A binder at this site on HPr, the phosphocarrier protein of an archaeal phosphotransferase system, had to cover exposed aliphatic side chains on a mostly helical surface while accommodating the polar and positively charged groups beside them. Burying the former is favorable, but taking water from the latter is costly unless they find new partners. All structures and outcomes here came from computational predictions evaluated at the interface, not from measurements.

The target sequence was: MKTLKVKVSNRSGLHARPAAVFVQTARKFKSRITVRKLDKAADSKNILQLLALGVDMGDEIEIVAEGPDEEEAIAELGKLLTEVLPSIDK

The starting antibody Fv was: VH: EVQLVQSGAEVKKPGSSVKVSCKASGYTFSDSDISWVRQAPGQGLEWMGVILPFAGYTNYAQKFQGRVTITADESTSTAYMELSSLRSEDTAVYYCARIPDDYDTVLAYWGQGTLVTVSS VL: NFMLTQPHSVSESPGKTVTISCTRSSGDFGWLNFQWYQQRPGSAPTTVIYENNKRPSGVPDRFSGSIDSSSNSASLTISGLKTEDEADYYCQSFDTSKIAFVFGGGTKLTVL

A model of the two together, with the target as the first chain:
């Protein structure tokens, strides 16, 4: 099990197109990947659940990956949140 | 095999409420989301709302906000849709539909439909 | 919310090909995710295309789907038409901002 806490910094948070990009990225991995915000959680591979979580810019989330590629999943999703999404969704 | 079995047809008076049930089998109920869709006679499909049992989340189409309530009972694997303040234009077939966890925006499995007739 | 526009009806002869369009009225979503449902009279809808161009198990390969991001649209193509294909067809997409399922108005396919 690997975890990462990230403060979301892209303008739209995990809504609309950025949420779709995040889900598409998460689906590349075999690991179970959960996004947590406060006392709520979402399956990172489910667009409905992720959108329902309501992650806005400035929110802190925790990504929890468990499975054979958990380290790679955390690394790539971390890069997506800290580098890619902020560069394309200003 | 995934099955969604709905409650039987109902005849209601204007101003009353109806509660339609949708019993799921063939999967773990909390692993999937349920949408409700209606179809008035000779008309198209109209989405009413969704419940995500795992997340404890519901969302309704704006047209039905304030009149519709969607709930779930995990112990009986049953979803419910309640529509209040019924009018004649609410006469329709009401469907529940399952959104599989790996096809997140697809209504992949549908119940048989429940005819609700609103007449004086 | 955006709207999905379909032709009200289309008709074609057995053995021919028909294309049913579905155009999204507006929106800035770069994500196109369209489903197509077939509904025969008196029956619940069934999925014939999901995720733009994928077929569920049991759906013949003469059913195909495509999208065109430049026109914000999707198409259902049915080749080798059979009389059993006579039905209503609905496109569906998803509005991420409203967390809402959106259906087109439906297209009645007649096989003459």
């Amino acid at each position: 099990m690997k975890t990462l806490k990230v403060k979301v910094s892209n303008r739209s948070g995990l809504h609309a197109r950025p949420a779709a990009v995040f889900v598409q990225t998460a689906r590349k991995f075999k690991s179970r990947i959960t996004v947590r915000k406060l006392d709520k959680a979402a399956d990172s591979k489910n667009i409905l659940q992720l959108l329902a979580l309501g992650v806005d810019m400035g929110d802190e989330i925790e990504i929890v990956a468990e499975g054979p590629d958990e380290e790679e999943a955390i690394a790539e999703l971390g890069k997506l949140l800290t580098e890619v999404l902020p560069s394309i969704d200003k | 095999e995934v099955q969604l079995v709905q409650s039987g047809a109902e005849v209601k008076k204007p101003g009353s409420s109806v509660k339609v049930s949708c019993k799921a089998s063939g999967y773990t109920f909390s692993d999937s989301d349920i949408s409700w869709v209606r179809q008035a006679p000779g008309q198209g499909l109209e989405w009413m709302g969704v419940i995500l049992p795992f997340a404890g989340y519901t969302n309704y189409a704006q047209k039905f906000q304030g009149r519709v309530t969607i709930t779930a009972d995990e112990s009986t694997s049953t979803a419910y849709m309640e529509l209040s303040s019924l009018r004649s234009e609410d006469t329709a077939v009401y469907y529940c539909a399952r959104i599989p966890d790996d096809y997140d925006t697809v209504l992949a499995y549908w119940g048989q439909g429940t005819l609700v007739t609103v007449s004086s | 919310n955006f709207m999905l526009t379909q032709p009200h009806s289309v008709s074609e002869s057995p053995g021919k090909t028909v294309t049913i369009s579905c155009t999204r009225s507006s929106g800035d979503f770069g994500w196109l995710n369209f489903q197509w449902y077939q509904q025969r009279p008196g029956s619940a809808p069934t999925t014939v295309i999901y995720e733009n161009n994928k077929r569920p198990s049991g759906v013949p390969d003469r059913f195909s789907g495509s999208i065109d991001s430049s026109s914000n649209s999707a198409s259902l193509t049915i080749s080798g038409l059979k009389t059993e294909d006579e039905a209503d067809y609905y496109c569906q997409s998803f509005d991420t901002s409203k967390i809402a399922f959106v259906f087109g108005g439906g297209t009645k396919l007649t096989v003459l």

Numbering is sequential along each chain. H: and L: mark the antibody's heavy and light chains, and unprefixed residues belong to HPr. Each step was made on the best design so far, the parent.

Step 1, L:G30H/L:F94Y/L:T96N, ranked far lower than the starting design. In the parent's CDR-L3, L:F94 had rested against L48 and L51, and L:T96 against L51, while L:G30 in CDR-L1 had no stable contact. The variant could not be placed reliably. Extra polarity beside the leucines was a plausible cost, though losing the glycine could also have mattered.

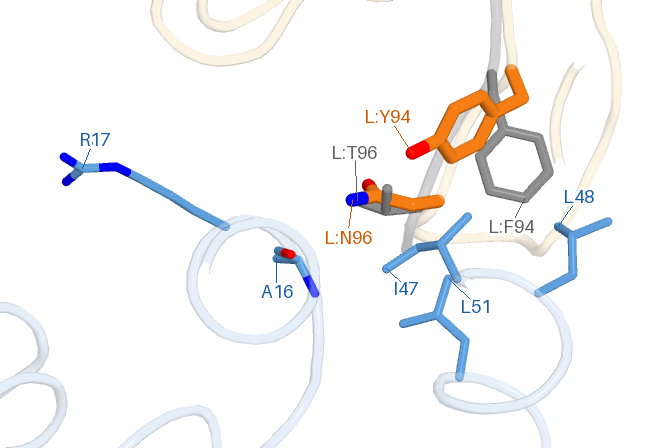
L:T96N and L:F94Y are shown with A16, R17, I47, L48 and L51, with old side chains gray, new ones orange and target residues blue. The close-ups each come from a single predicted structure, whose polar contacts are dashed; the description keeps to bonds found in a majority of the models.

Step 2, L:W31M/L:I99W, was predicted to bind more weakly. L:W31 in CDR-L1 had covered A20 and I47, and L:I99 in CDR-L3 had met L51. No dependable pose emerged, so I could only suspect that methionine replaced the broad indole poorly, or that the new tryptophan crowded L51.

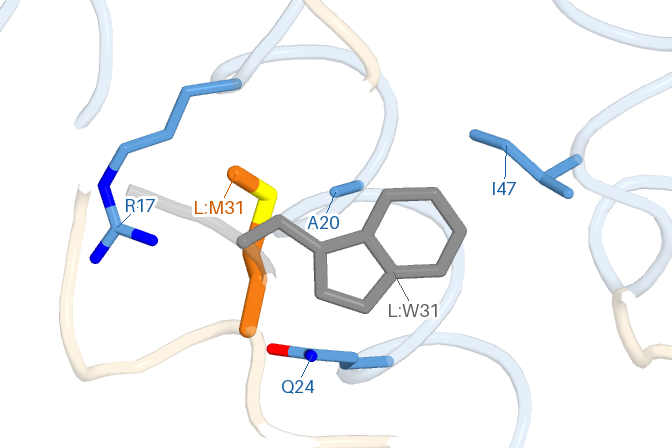
L:W31M is shown with R17, A20, Q24 and I47.

In step 3, H:L52Y/H:F54S in CDR-H2 was predicted to diminish binding sharply. H:L52 had packed against L48 and Q49, whereas H:F54 only grazed A41 and Q49. The new binding geometry was uncertain, but a bulky phenol may have fitted badly where leucine had met leucine.

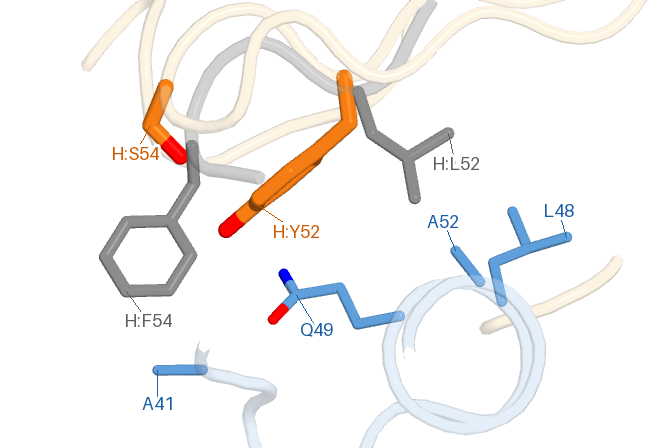
H:L52Y/H:F54S is laid onto the parent's pose beside A41, L48, Q49 and A52.

Step 4, H:Y57D/L:T96V, left the ranking about the same and was not kept. Valine extended the threonine's L51 contact to A16 and I47. In CDR-H2, however, the tyrosine's packing against A52 gave way to an aspartate that merely brushed K40 and A52. A gain and a loss may have cancelled.

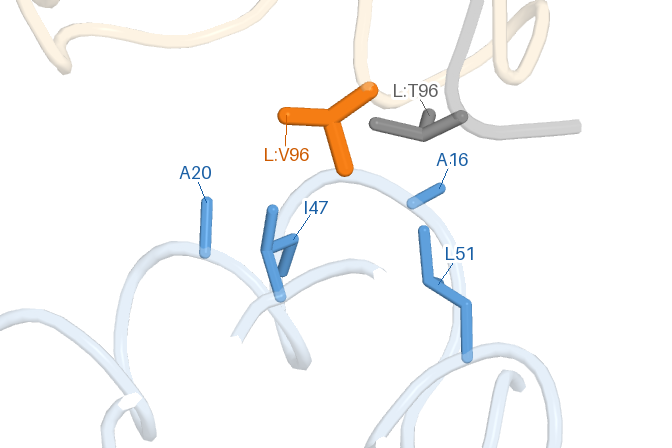
L:T96V is shown with A16, A20, I47 and L51.

With H:F54Y/L:F101V, step 5 ranked far lower. L:F101 in CDR-L3 had pressed against L48, while H:F54 was peripheral. Shrinking L:F101 could have opened a gap beside that leucine, although the variant gave no trustworthy pose to confirm it.

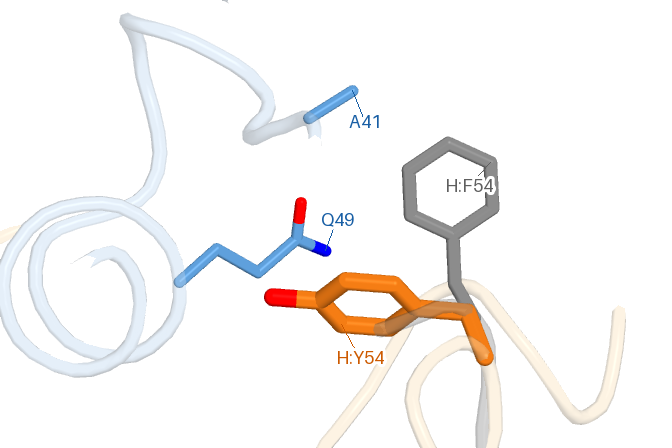
H:F54Y is laid onto the parent's pose beside A41 and Q49.

Step 6, H:F54I alone, was predicted to bind more tightly and became the parent. The ring's faint contacts with A41 and Q49 disappeared, and isoleucine made no lasting replacement. Elsewhere, L:W31 gained packing against V23. The benefit therefore looked indirect, perhaps a small resettling of the Fv once the ring was gone.

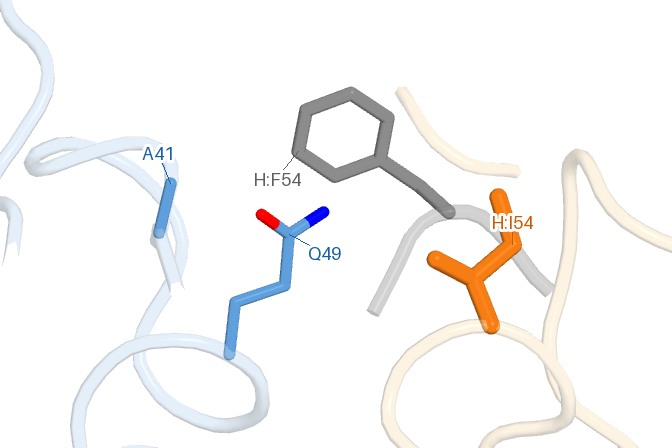
H:F54I is shown with A41 and Q49.

Step 7, H:Y57V/L:W31A/L:T96W, was predicted to bind much more weakly. In this parent L:W31 spanned A20, V23, Q24 and I47, H:Y57 lay against A52, and L:T96 against A16. The variant's placement was unresolved. Alanine could hardly have covered the indole's footprint, and tryptophan may have been too large near A16, but the effects were not separable.

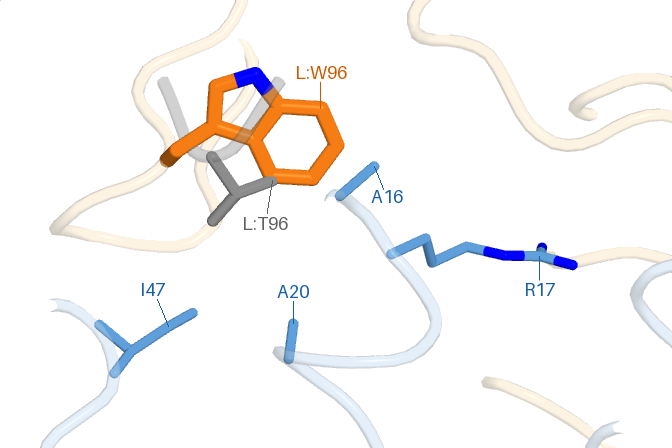
L:T96W is shown with A16, R17, A20 and I47.

H:D33E/H:I99L/L:F94W, in step 8, ranked far below the parent. All three positions had bordered L48: H:D33 in CDR-H1 touched it lightly, H:I99 in CDR-H3 packed against it, and L:F94 contacted it along with I47 and L51. No reliable complex was obtained. My inference was that the space around L48 tolerated even conservative changes of shape poorly.

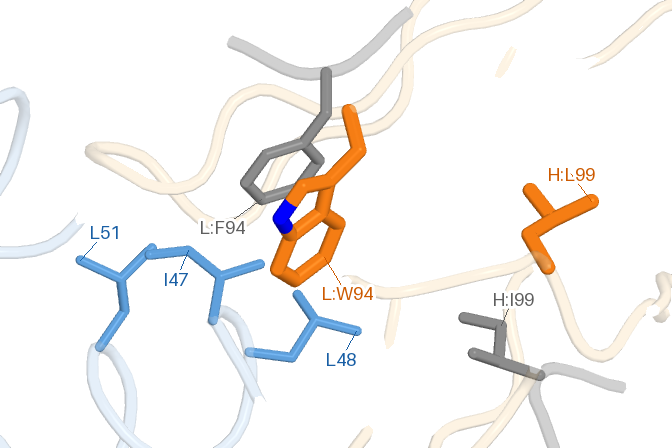
L:F94W and H:I99L are laid onto the parent's pose beside I47, L48 and L51.

Step 9, H:D101E/L:S97V, was predicted to boost binding, and both edits were carried forward. In CDR-H3, the longer glutamate kept a glancing contact with N46 and just reached Q49. In CDR-L3, valine skimmed A16 as serine had. Such marginal contacts did not explain the gain.

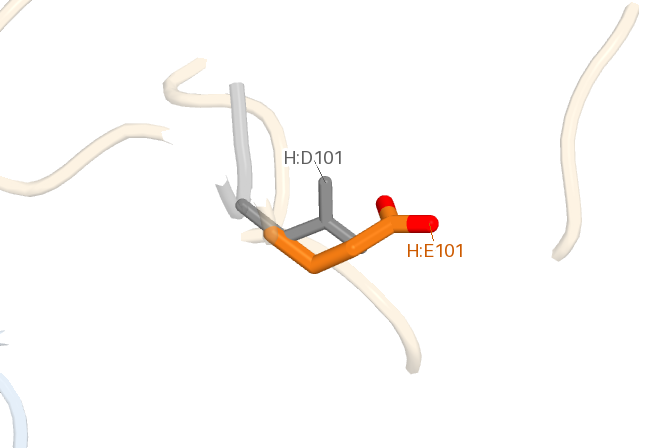
H:D101E is shown with no target residue close enough to be drawn.

Step 10 combined L:T96V/L:I99R and ranked higher, becoming the parent. Where threonine had met only A16, valine also packed against A20 and I47, as suits a methyl replacing a hydroxyl on a nonpolar patch. Arginine preserved the isoleucine's contact with L51, presumably through its aliphatic stem. Valine had broadened its contacts in step 4 too, without a net gain, so neither edit could take sole credit.

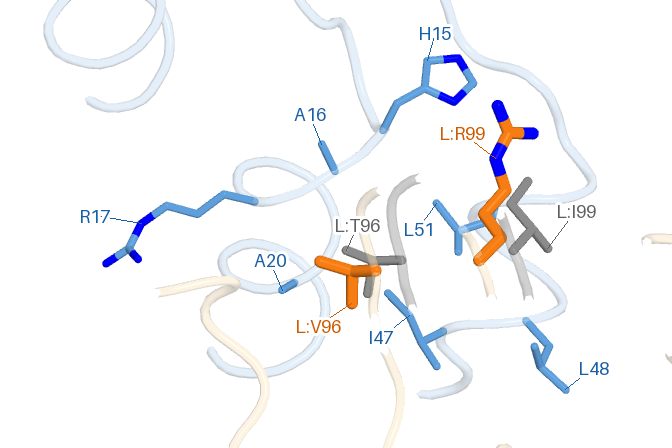
L:T96V/L:I99R is shown with H15, A16, R17, A20, I47, L48 and L51.

In step 11, L:D28R/L:N33D in CDR-L1 left predicted binding essentially unchanged, and the parent stayed. L:D28 had formed a salt bridge with R17, and arginine put a like charge there instead. Meanwhile, L:D33 turned a slight contact with R27 into a salt bridge, and the L:G30 backbone lost its hydrogen bond to Q24. The new ion pair may have offset the losses.

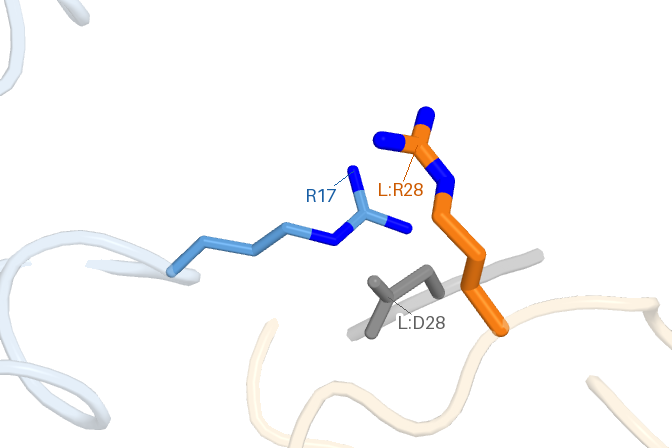
L:D28R is shown with R17.

Step 12, H:P53L/H:A55S/L:K98T, was predicted to bind more tightly and was adopted. None of the new residues, in CDR-H2 or CDR-L3, touched HPr consistently, and of the old ones only H:A55 had brushed A52. Elsewhere, L:R99 gained a hydrogen bond to the backbone of L51, while the H:Y103 backbone lost its bond to N46. A change in loop conformation seemed possible, but the contacts did not identify the responsible edit.

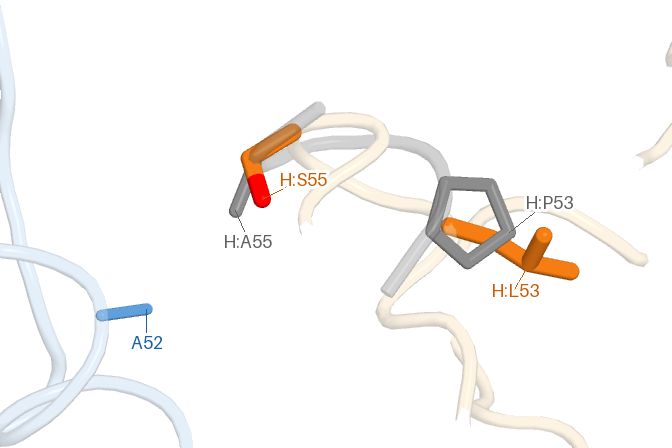
H:A55S and H:P53L are shown with A52.

Step 13, H:Y57N, ranked about level with the parent and was set aside. Asparagine still packed against A52, suggesting that this contact did not need an aromatic ring. H:E101 gained a backbone hydrogen bond to N46 but came near the like-charged D43, and L:R99 lost a hydrogen bond to H15.

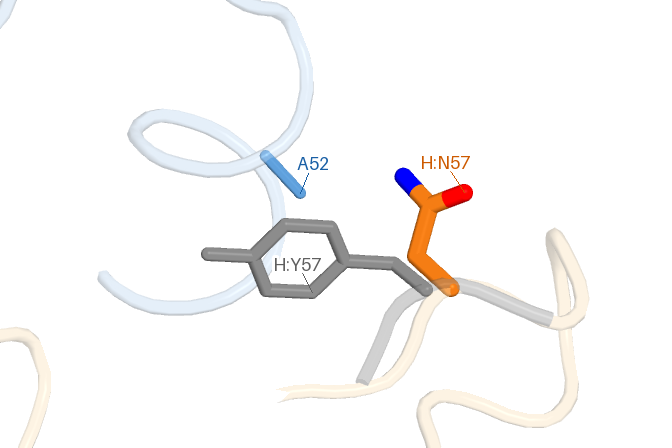
H:Y57N is shown with A52.

Step 14, H:I99M/L:W31Q/L:F101L, was predicted to diminish binding. The tryptophan had stretched across A20, V23, Q24, R27 and I47, whereas glutamine scarcely reached Q24. L:L101 lost the phenylalanine's hold on L48, and H:M99 touched that residue as lightly as isoleucine by then did. The L:G30 bond to Q24 also went, and H:E101 changed contacts as in step 13. Lost aromatic packing was the likeliest cause.

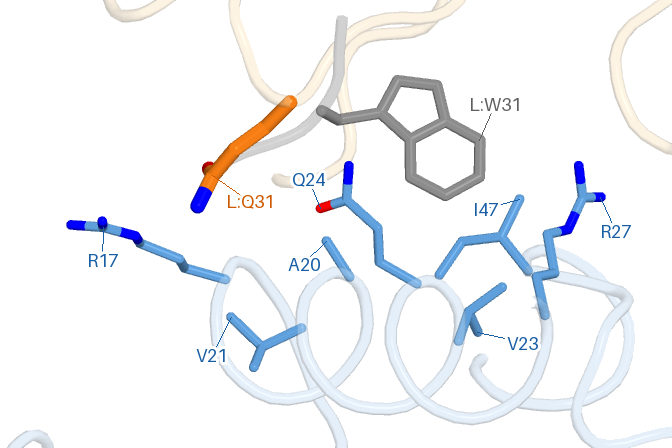
L:W31Q is shown with R17, A20, V21, V23, Q24, R27 and I47.

With L:F94W/L:R99M, step 15 ranked far lower. Tryptophan retained the phenylalanine's contacts with I47, L48 and L51. Methionine still lay against L51 but gave up the arginine's hydrogen bonds to H15 and the L51 backbone, while H:Y103 regained its backbone bond to N46. Losing the arginine's bonds probably hurt, although L:F94W had also figured in the large drop of step 8, so its bulk remained a suspect.

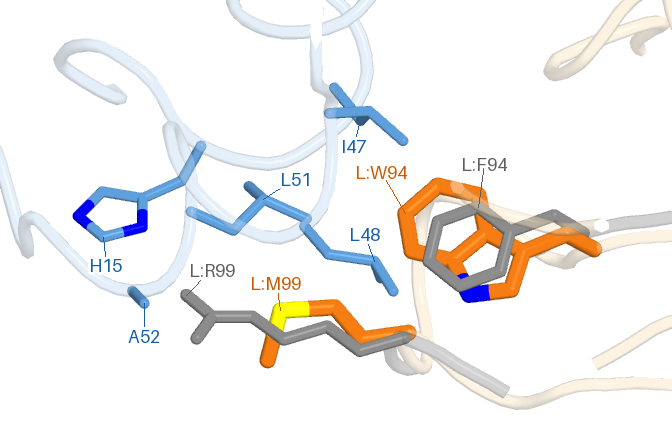
L:F94W/L:R99M is shown with H15, I47, L48, L51 and A52.

The best design was thus the one from step 12, carrying H:P53L/H:F54I/H:A55S/H:D101E and L:T96V/L:S97V/L:K98T/L:I99R. It ranked far higher than the start, and its interface was predicted with confidence.

Its sequence was: VH: EVQLVQSGAEVKKPGSSVKVSCKASGYTFSDSDISWVRQAPGQGLEWMGVILLISGYTNYAQKFQGRVTITADESTSTAYMELSSLRSEDTAVYYCARIPEDYDTVLAYWGQGTLVTVSS VL: NFMLTQPHSVSESPGKTVTISCTRSSGDFGWLNFQWYQQRPGSAPTTVIYENNKRPSGVPDRFSGSIDSSSNSASLTISGLKTEDEADYYCQSFDVVTRAFVFGGGTKLTVL

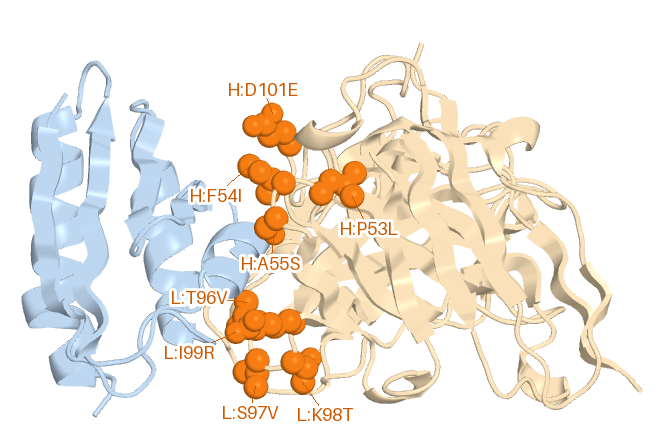
The whole final complex is shown with HPr pale blue, the binder pale orange and side chains that differ from the start as orange spheres.

The predictions favored a closely fitted nonpolar cover for I47, L48 and L51, built from phenylalanines at L:94 and L:101 and leucine at H:52. Beside it, they favored a broad aromatic at L:31 over A20, V23 and Q24, and a small hydrophobe such as valine at L:96. The preferred design met the polar groups with H:D104, which paired with R27 and hydrogen-bonded to the I47 backbone, with L:R99, which bonded to H15 and the L51 backbone, and with the L:G30 backbone at Q24. H:57 tolerated asparagine, and H:54 did better with isoleucine than with phenylalanine despite losing contact. The changes to avoid, with the caution that each was tried only alongside other edits, were shrinking L:W31 or L:F101, enlarging L:F94 or H:L52, and removing the hydrogen bonds of L:R99.